# A nanobody interface on the ryanodine receptor Ryr

The binder covered a largely helical surface of the ryanodine receptor Ryr from Marinilabiliales, where acidic, basic and aromatic side chains lay beside a stretch of loop. The target sequence may represent just one domain of the protein. All structures and effects described here were predicted by computer, and none was tested in the laboratory.

Target: MNEKLDTKLIELIAEKIHEKWMQKRIEEGWTFGPERNDTKKQNPCLIPYRDLPDSEKEYDRASARETLDALHELGFQVIKRSDKHSKL

Starting nanobody: QVQLVESGGGLVQAGDSLRLSCAASGRTFSVFNMGWFRQALGKEREFVAVIDRNGDSTYYTDSVKGRFTISRDNAKNTVYLQMNSLKPEDTAVYYCARFRSGFSGSGYSESDANYWGQGTQVTVSS

The predicted pose of the binder on its target:
């Protein structure tokens, strides 16, 4: 498996994982706050993935890697679809 | 799929010790904070202890401070709960949990955990 492709795929999936987590938190009434406060429903990670500290991104990357590892163990591989129309 | 499997529960007398183990599958164990919760019959599941990914920081609920010690061995993908000076009120099913993210400045609730074990029963007789 191409290591550079796996790294890019992990980042893309990690970003999606974070976005879904944020979406759910916002629906539950959470907002950004500089410190976590569960009573006020404030969390410092309610920011875009690109702005997260690397230590927080590592949680999302690990989850993405676990998913890809599980697919491989089940006998699947991930192949990026060709985008024929984007070259025009 | 990530699996967490607890072991080490049993029936003991008040004042005894037990050591619980939680084995985790996969190669990402060392990235995540890990903890223990417990649920006594007819009660809500409650936080017991948490240890950060590196083993550098721990938190305990007040009722177990000084008696319980959480530790981890990242080479073995295992979390431990050493339970000393056990009391009848420690009787519960104990659950291993994996937390999704870091925990700056706040407590550790069930909603912060995204994987759970099946639980191991600890019964402490008076």
């Amino acid at each position: 498996m191409n290591e550079k492709l796996d790294t890019k795929l992990i980042e893309l999936i990690a970003e999606k994982i974070h976005e879904k987590w944020m979406q759910k938190r916002i629906e539950e009434g959470w907002t950004f706050g500089p410190e976590r406060n569960d009573t006020k429903k404030q969390n410092p990670c309610l920011i875009p993935y690109r702005d997260l500290p690397d230590s927080e991104k590592e949680y999302d990357r690990a989850s993405a890697r676990e998913t890809l590892d599980a697919l491989h163990e089940l006998g699947f591989q991930v192949i990026k679809r060709s985008d024929k129309h984007s070259k025009l | 799929q990530v699996q967490l499997v607890e072991s080490g529960g049993g029936l003991v007398q008040a004042g005894d010790s037990l050591r619980l183990s939680c084995a985790a599958s996969g190669r990402t164990f060392s990235v995540f904070n890990m903890g223990w919760f417990r649920q006594a019959l007819g009660k809500e599941r409650e936080f017991v202890a948490v240890i950060d990914r590196n083993g550098d920081s721990t938190y305990y609920t007040d009722s177990v401070k000084g008696r319980f010690t959480i530790s981890r061995d990242n080479a073995k993908n295992t979390v431990y709960l050493q339970m000393n000076s056990l009391k009848p009120e420690d009787t519960a099913v104990y659950y291993c949990a994996r937390f999704r993210s870091g925990f700056s400045g706040s407590g550790y609730s069930e909603s912060d955990a995204n994987y759970w074990g099946q639980g191991t029963q600890v019964t402490v007789s008076s």

Residues are numbered sequentially along each chain, without an antibody numbering scheme. Each trial made substitutions in the nanobody and was compared with the working design, the best one up to that point.

## Position 28 and the CDR3 contacts

Trial 1 made T28F in CDR1, where Thr28 lay against the target's Ala62 and Glu66 and hydrogen-bonded to the latter. Predicted binding went up. Phe28 gave up the hydrogen bond but also covered the target's Arg65, which the binder's Arg27 stopped packing against. A broad ring probably suited this helix face better than a small hydroxyl group. T28F entered the working design.

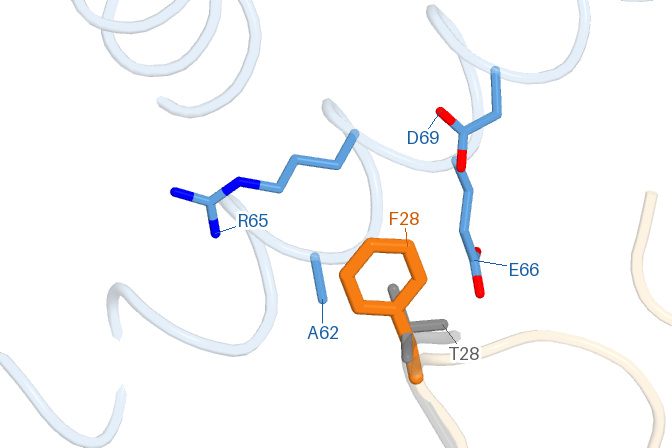
T28F, with the old side chain in gray, the new one in orange, and target Ala62, Arg65, Glu66 and Asp69 in blue. Dashes in these pictures mark polar contacts in a single prediction; the text counts only contacts that most of the models share.

Trial 2 introduced G102M/D112Q in CDR3. Gly102 only grazed the target's Arg36, Glu56 and Tyr59, while Asp112 formed salt bridges with its Arg25 and Arg36. The substitutions greatly reduced predicted affinity, and the complex could not be modelled reliably. Neutralizing position 112 may have been costly, though methionine could also have contributed.

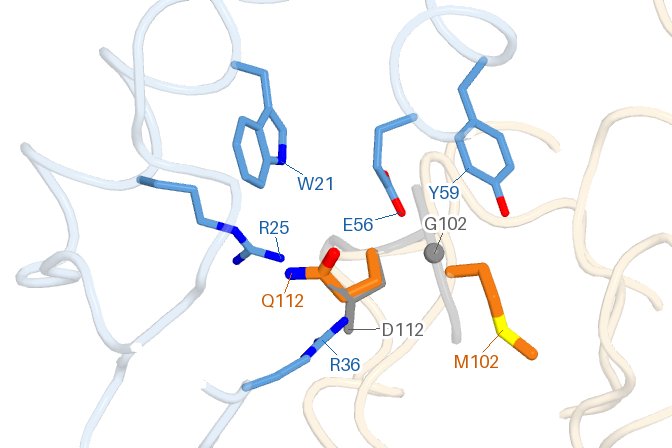
G102M/D112Q laid onto the earlier pose, with target Trp21, Arg25, Arg36, Glu56 and Tyr59.

In trial 3, F28T/G102R removed the ring covering the target's Ala62, Arg65 and Glu66 and replaced the lightly engaged Gly102. The pair badly hurt computed binding and left the pose uncertain. The reversion undid the earlier gain, and arginine may also have been hard to accommodate.

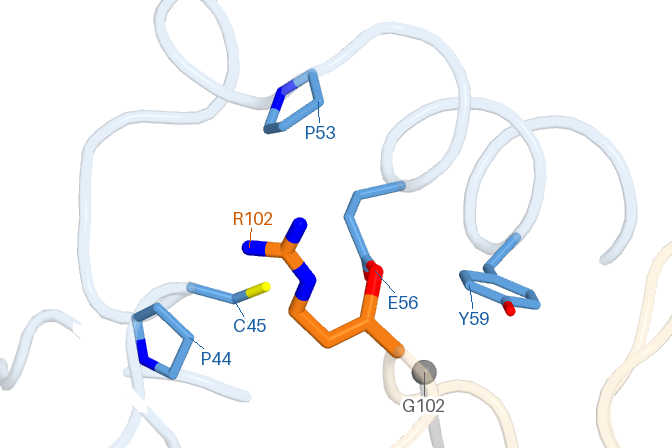
G102R with target Pro44, Cys45, Glu56 and Tyr59.

Trial 4 applied F28Y to the same ring over the target's Ala62, Arg65 and Glu66. Predicted binding stayed about where it was. Tyr28 traded Ala62 for packing and a hydrogen bond with the target's Asp69, apparently an even exchange. Phe28 was retained.

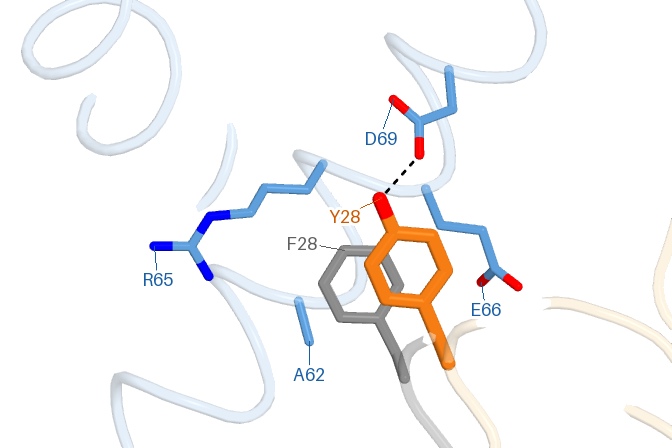
F28Y with target Ala62, Arg65, Glu66 and Asp69.

## CDR2 and its neighbors

Trial 5 combined R53Y/S111E. Arg53 in CDR2 hydrogen-bonded to the backbone of the target's Ser55 and rested on Tyr59, and Ser111 hydrogen-bonded to the target's Arg25. The substitutions sharply lowered modelled affinity, with no dependable pose. Tyrosine may have been unable to reproduce arginine's reach and bonding, but the glutamate's share was unknown.

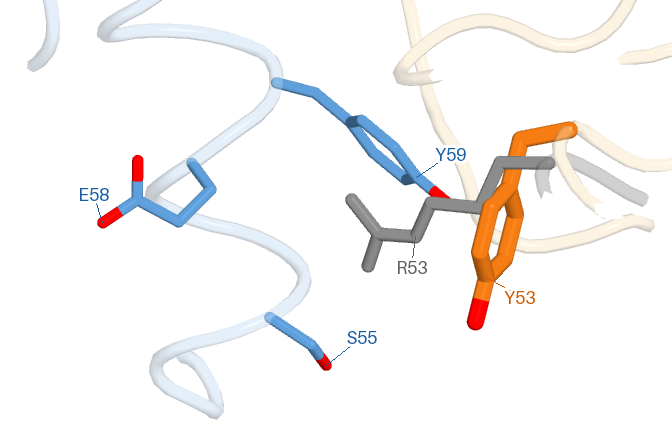
R53Y with target Ser55, Glu58 and Tyr59.

Trial 6, R53M/R100L, replaced Arg53 again, along with Arg100, which lay on the target's Trp21. This severely hurt predicted binding, and no convincing complex emerged. Losing two positive charges near an acidic helix was a plausible cause, and methionine could not donate the hydrogen bond to the target's Ser55.

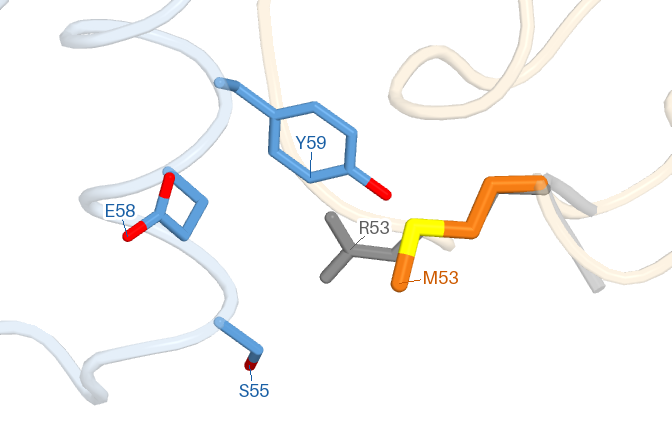
R53M with target Ser55, Glu58 and Tyr59.

## CDR3 along the target's loop and helices

Trial 7 made S106T/Y108W, at positions that just brushed the target's Asp38 and Arg36, respectively. Computed binding hardly moved. Both new side chains skimmed those two residues, suggesting that the extra bulk found little to grip. Elsewhere, the binder's Arg53 gained a salt bridge with the target's Glu58, while Arg27 approached the like-charged Arg65. Neither substitution was kept.

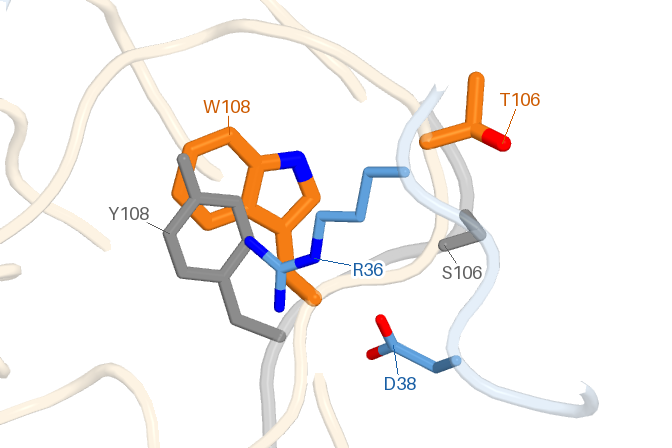
S106T/Y108W with target Arg36 and Asp38.

Trial 8 introduced G102K/F103A. Gly102 still had only marginal contacts, and Phe103 had no stable ones. The substitutions enhanced predicted affinity. Lys102 lay along the target's Trp21 and Cys45, hydrogen-bonded to His18, formed a salt bridge with Asp60 and bonded to Asn43 through its backbone. Ala103 packed against the target's Arg36 and Pro44, its backbone bonding to Arg36 and Glu56, although the binder's Ser111 lost its bond to Arg25.

Lysine offered a hydrocarbon stem for the tryptophan and a charged tip for the aspartate, and the smaller neighbor may have let the loop settle. The two were carried forward, and the credit belonged to the pair.

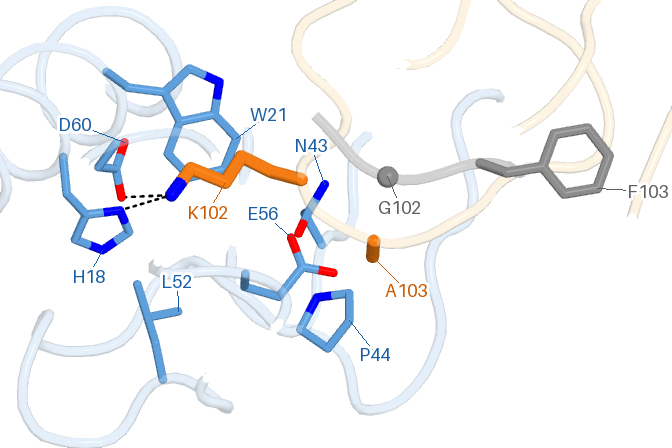
G102K/F103A, with the old binder laid onto the new pose, and target His18, Trp21, Asn43, Pro44, Glu56 and Asp60.

In trial 9, K102R/D112A altered that lysine network and the acid paired with the target's Arg25 and Arg36. Modelled binding suffered heavily, and the binder could not be placed with confidence. Arginine's wider head may have fitted poorly, or the missing acid may have been enough.

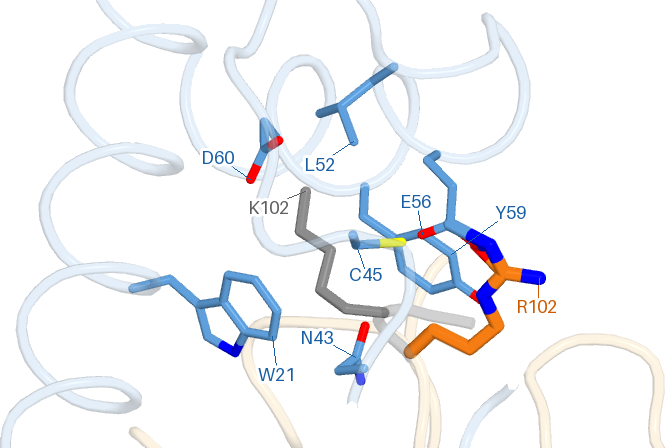
K102R with target Trp21, Asn43, Cys45, Glu56 and Asp60.

Trial 10 made R100F/D112E. Arg100 now touched the target's Trp21, bonded to the Ile17 backbone and paired with Asp60, while Asp112 bridged Arg25 and Arg36. Predicted binding rose. Phe100 nestled among the target's Ile17, Trp21, Tyr59 and Asp60, and Glu112 preserved both salt bridges, still near the like-charged Asp38. With Lys102 already pairing with Asp60, a ring may have made better use of this partly hydrophobic site. Both substitutions joined the working design.

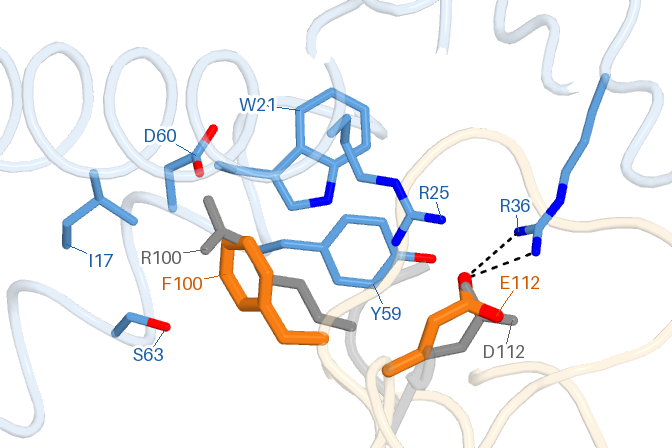
R100F/D112E with target Ile17, Trp21, Arg25, Arg36, Tyr59 and Asp60.

Trial 11 tested R53K/R98S. Arg53 hydrogen-bonded to the target's Ser55 and Tyr59, and Arg98 formed a salt bridge with Glu66. The substitutions greatly weakened computed affinity and gave no trustworthy pose. Lysine kept the charge without arginine's flat, multiply bonding head, and serine could not form the salt bridge. Either loss might have been responsible.

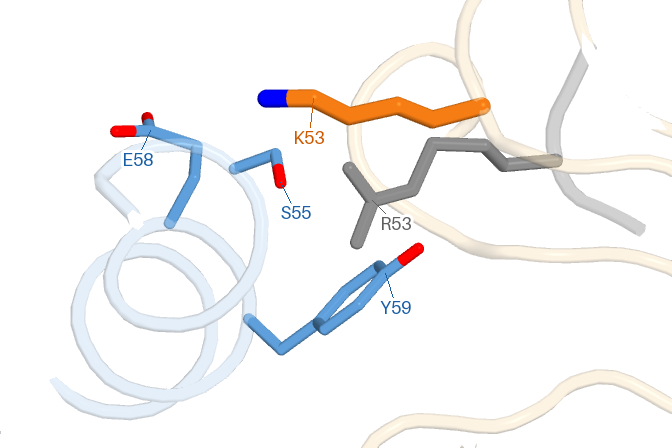
R53K with target Ser55, Glu58 and Tyr59.

Trial 12, F99I/N114D, changed two residues with no lasting hold on the target. It helped predicted binding and was kept. Neither new residue made steady contact, but the binder's Lys102 gained packing on Glu56 while losing a backbone bond to Arg36, and Tyr108 settled on Arg36. The contacts offered no clear explanation, though an indirect effect on loop shape was possible.

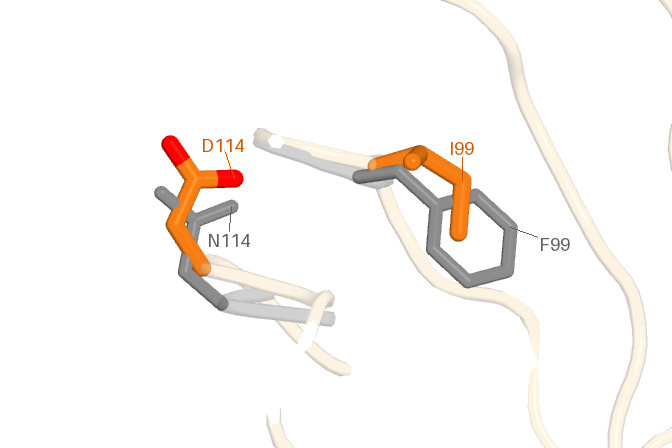
F99I/N114D, with no target residue close enough to be drawn.

## CDR1 and the flanks of CDR3

Trial 13 made R27K/Y108P. Arg27 formed a salt bridge with the target's Asp69, and Tyr108 lay on Arg36. Predicted binding fell steeply. Lys27 kept the bridge, whereas Pro108 lost contact, and the binder's Lys102, Ala103 and Ser111 each lost an interaction. This suggested that proline distorted CDR3, although it was not tested alone.

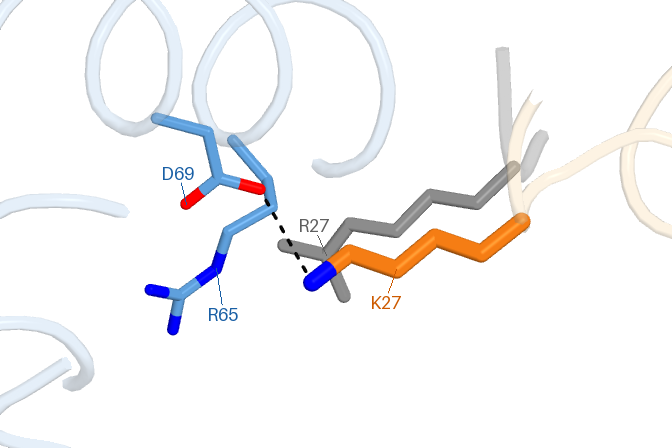
R27K with target Arg65 and Asp69.

Trial 14 introduced F28G/V31Y. Phe28 covered the target's Ala62, Arg65 and Glu66, and Val31 fitted against Glu58, Tyr59 and Ala62. The substitutions strongly reduced modelled affinity. Gly28 made no steady contact, and Tyr31 missed Tyr59 despite its size, so lost packing was the likely cause.

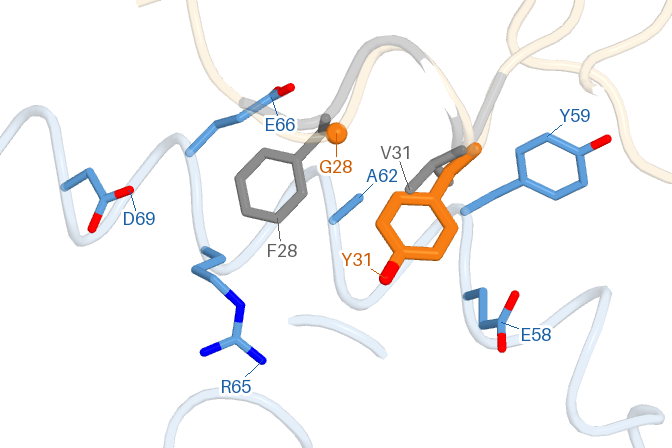
F28G/V31Y with target Glu58, Tyr59, Ala62, Arg65 and Glu66.

In trial 15, R27L/S111T replaced the partner of the target's Asp69 and a serine whose backbone bonded to its Lys24. This badly hurt computed binding. Leu27 disengaged, Thr111 only grazed the target's Lys24 and Glu28, and the binder's Phe100 came off Asp60. Losing polar anchors on both flanks probably mattered.

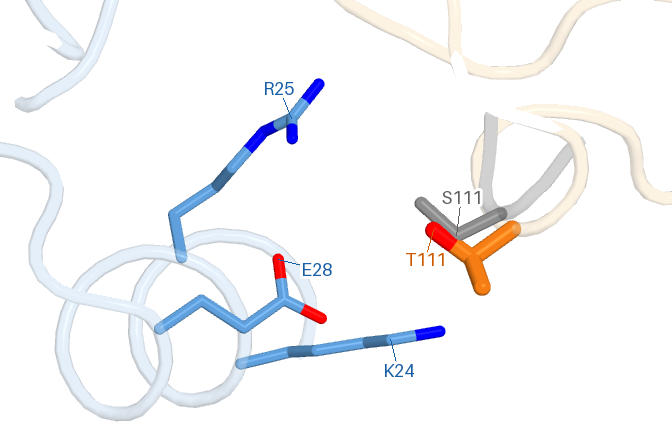
S111T with target Lys24, Arg25 and Glu28.

Trial 16 applied R27W/F28E to the salt bridge with the target's Asp69 and the ring over its Ala62, Arg65 and Glu66. Predicted binding dropped sharply. Trp27 scarcely reached Glu66, and the new Glu28 paired with the target's Arg65 but sat near its Glu58. The binder's Asn33 gained a hydrogen bond to Tyr59, while Val31, Phe100 and Ser111 lost contacts. The new polar interactions seemingly could not replace the old packing and salt bridge.

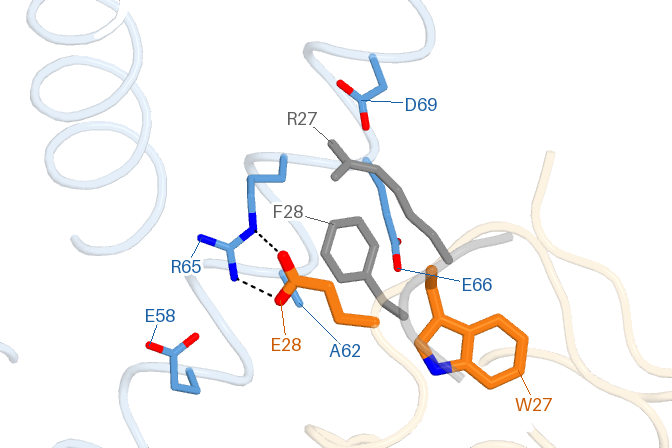
R27W/F28E with target Glu58, Ala62, Arg65, Glu66 and Asp69.

Trial 17 made V31P, replacing the valine set against the target's Glu58, Tyr59 and Ala62. The substitution greatly reduced predicted affinity. Pro31 touched only Ala62, and the binder's Phe32 lost Tyr59, suggesting that the constrained backbone shifted its neighbor too.

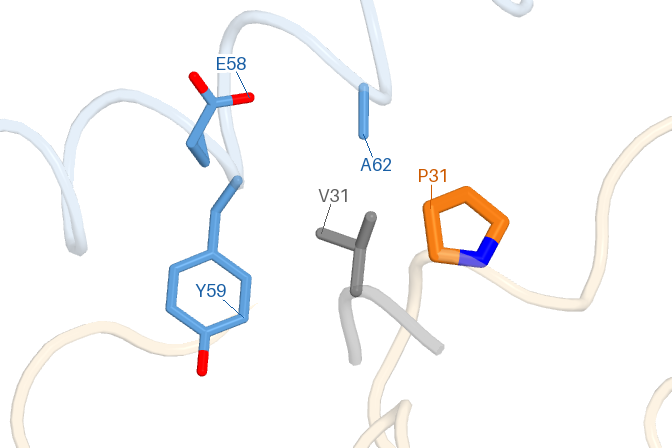
V31P with target Glu58, Tyr59 and Ala62.

Trial 18 combined A103L/Y108R. Ala103 packed on the target's Arg36 and Pro44 and made backbone bonds to Arg36 and Glu56, while Tyr108 rested on Arg36. The pair hurt modelled binding. Leu103 added packing on Cys45 and Glu56 but lost the bond to Arg36. Arg108 paired with the target's Asp38 at the price of approaching Arg36, and the binder's Ser101 and Lys102 each lost a hydrogen bond. Crowding and charge repulsion may both have contributed.

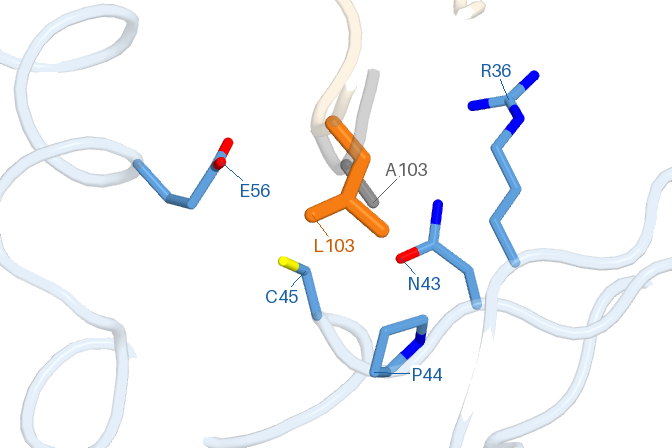
A103L with target Arg36, Asn43, Pro44, Cys45 and Glu56.

## The whole interface

The best design came from trial 12 and carried T28F/F99I/R100F/G102K/F103A/D112E/N114D. It had a confidently modelled interface and was predicted to bind far better than the starting nanobody.

Final design: QVQLVESGGGLVQAGDSLRLSCAASGRFFSVFNMGWFRQALGKEREFVAVIDRNGDSTYYTDSVKGRFTISRDNAKNTVYLQMNSLKPEDTAVYYCARIFSKASGSGYSESEADYWGQGTQVTVSS

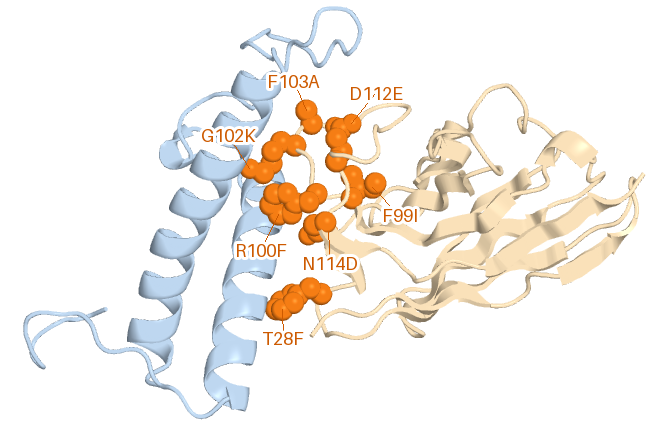
The final complex, with the target in pale blue, the binder in pale orange and the side chains that differ from the start as orange spheres.

Along the target's helix from Ser55 to Asp69, the predictions favored an aromatic ring at binder position 28, with Val31 and Phe32 packed beside it. They also favored retaining Arg27 for Asp69, Arg98 for Glu66 and Arg53 for Ser55 and Tyr59, although these arginines were only ever changed alongside other residues.

In CDR3, the favored combination was Phe100 against the target's Ile17 and Trp21, Lys102 reaching His18 and Asp60, a small residue at 103, and an acid at 112 facing Arg25 and Arg36. Ile99 and Asp114 were favored as a pair without steady target contact. The predictions argued against proline at 31 and, on the evidence of paired substitutions, against proline or arginine at 108, arginine at 102, a neutral residue at 112 and loss of the ring at 28.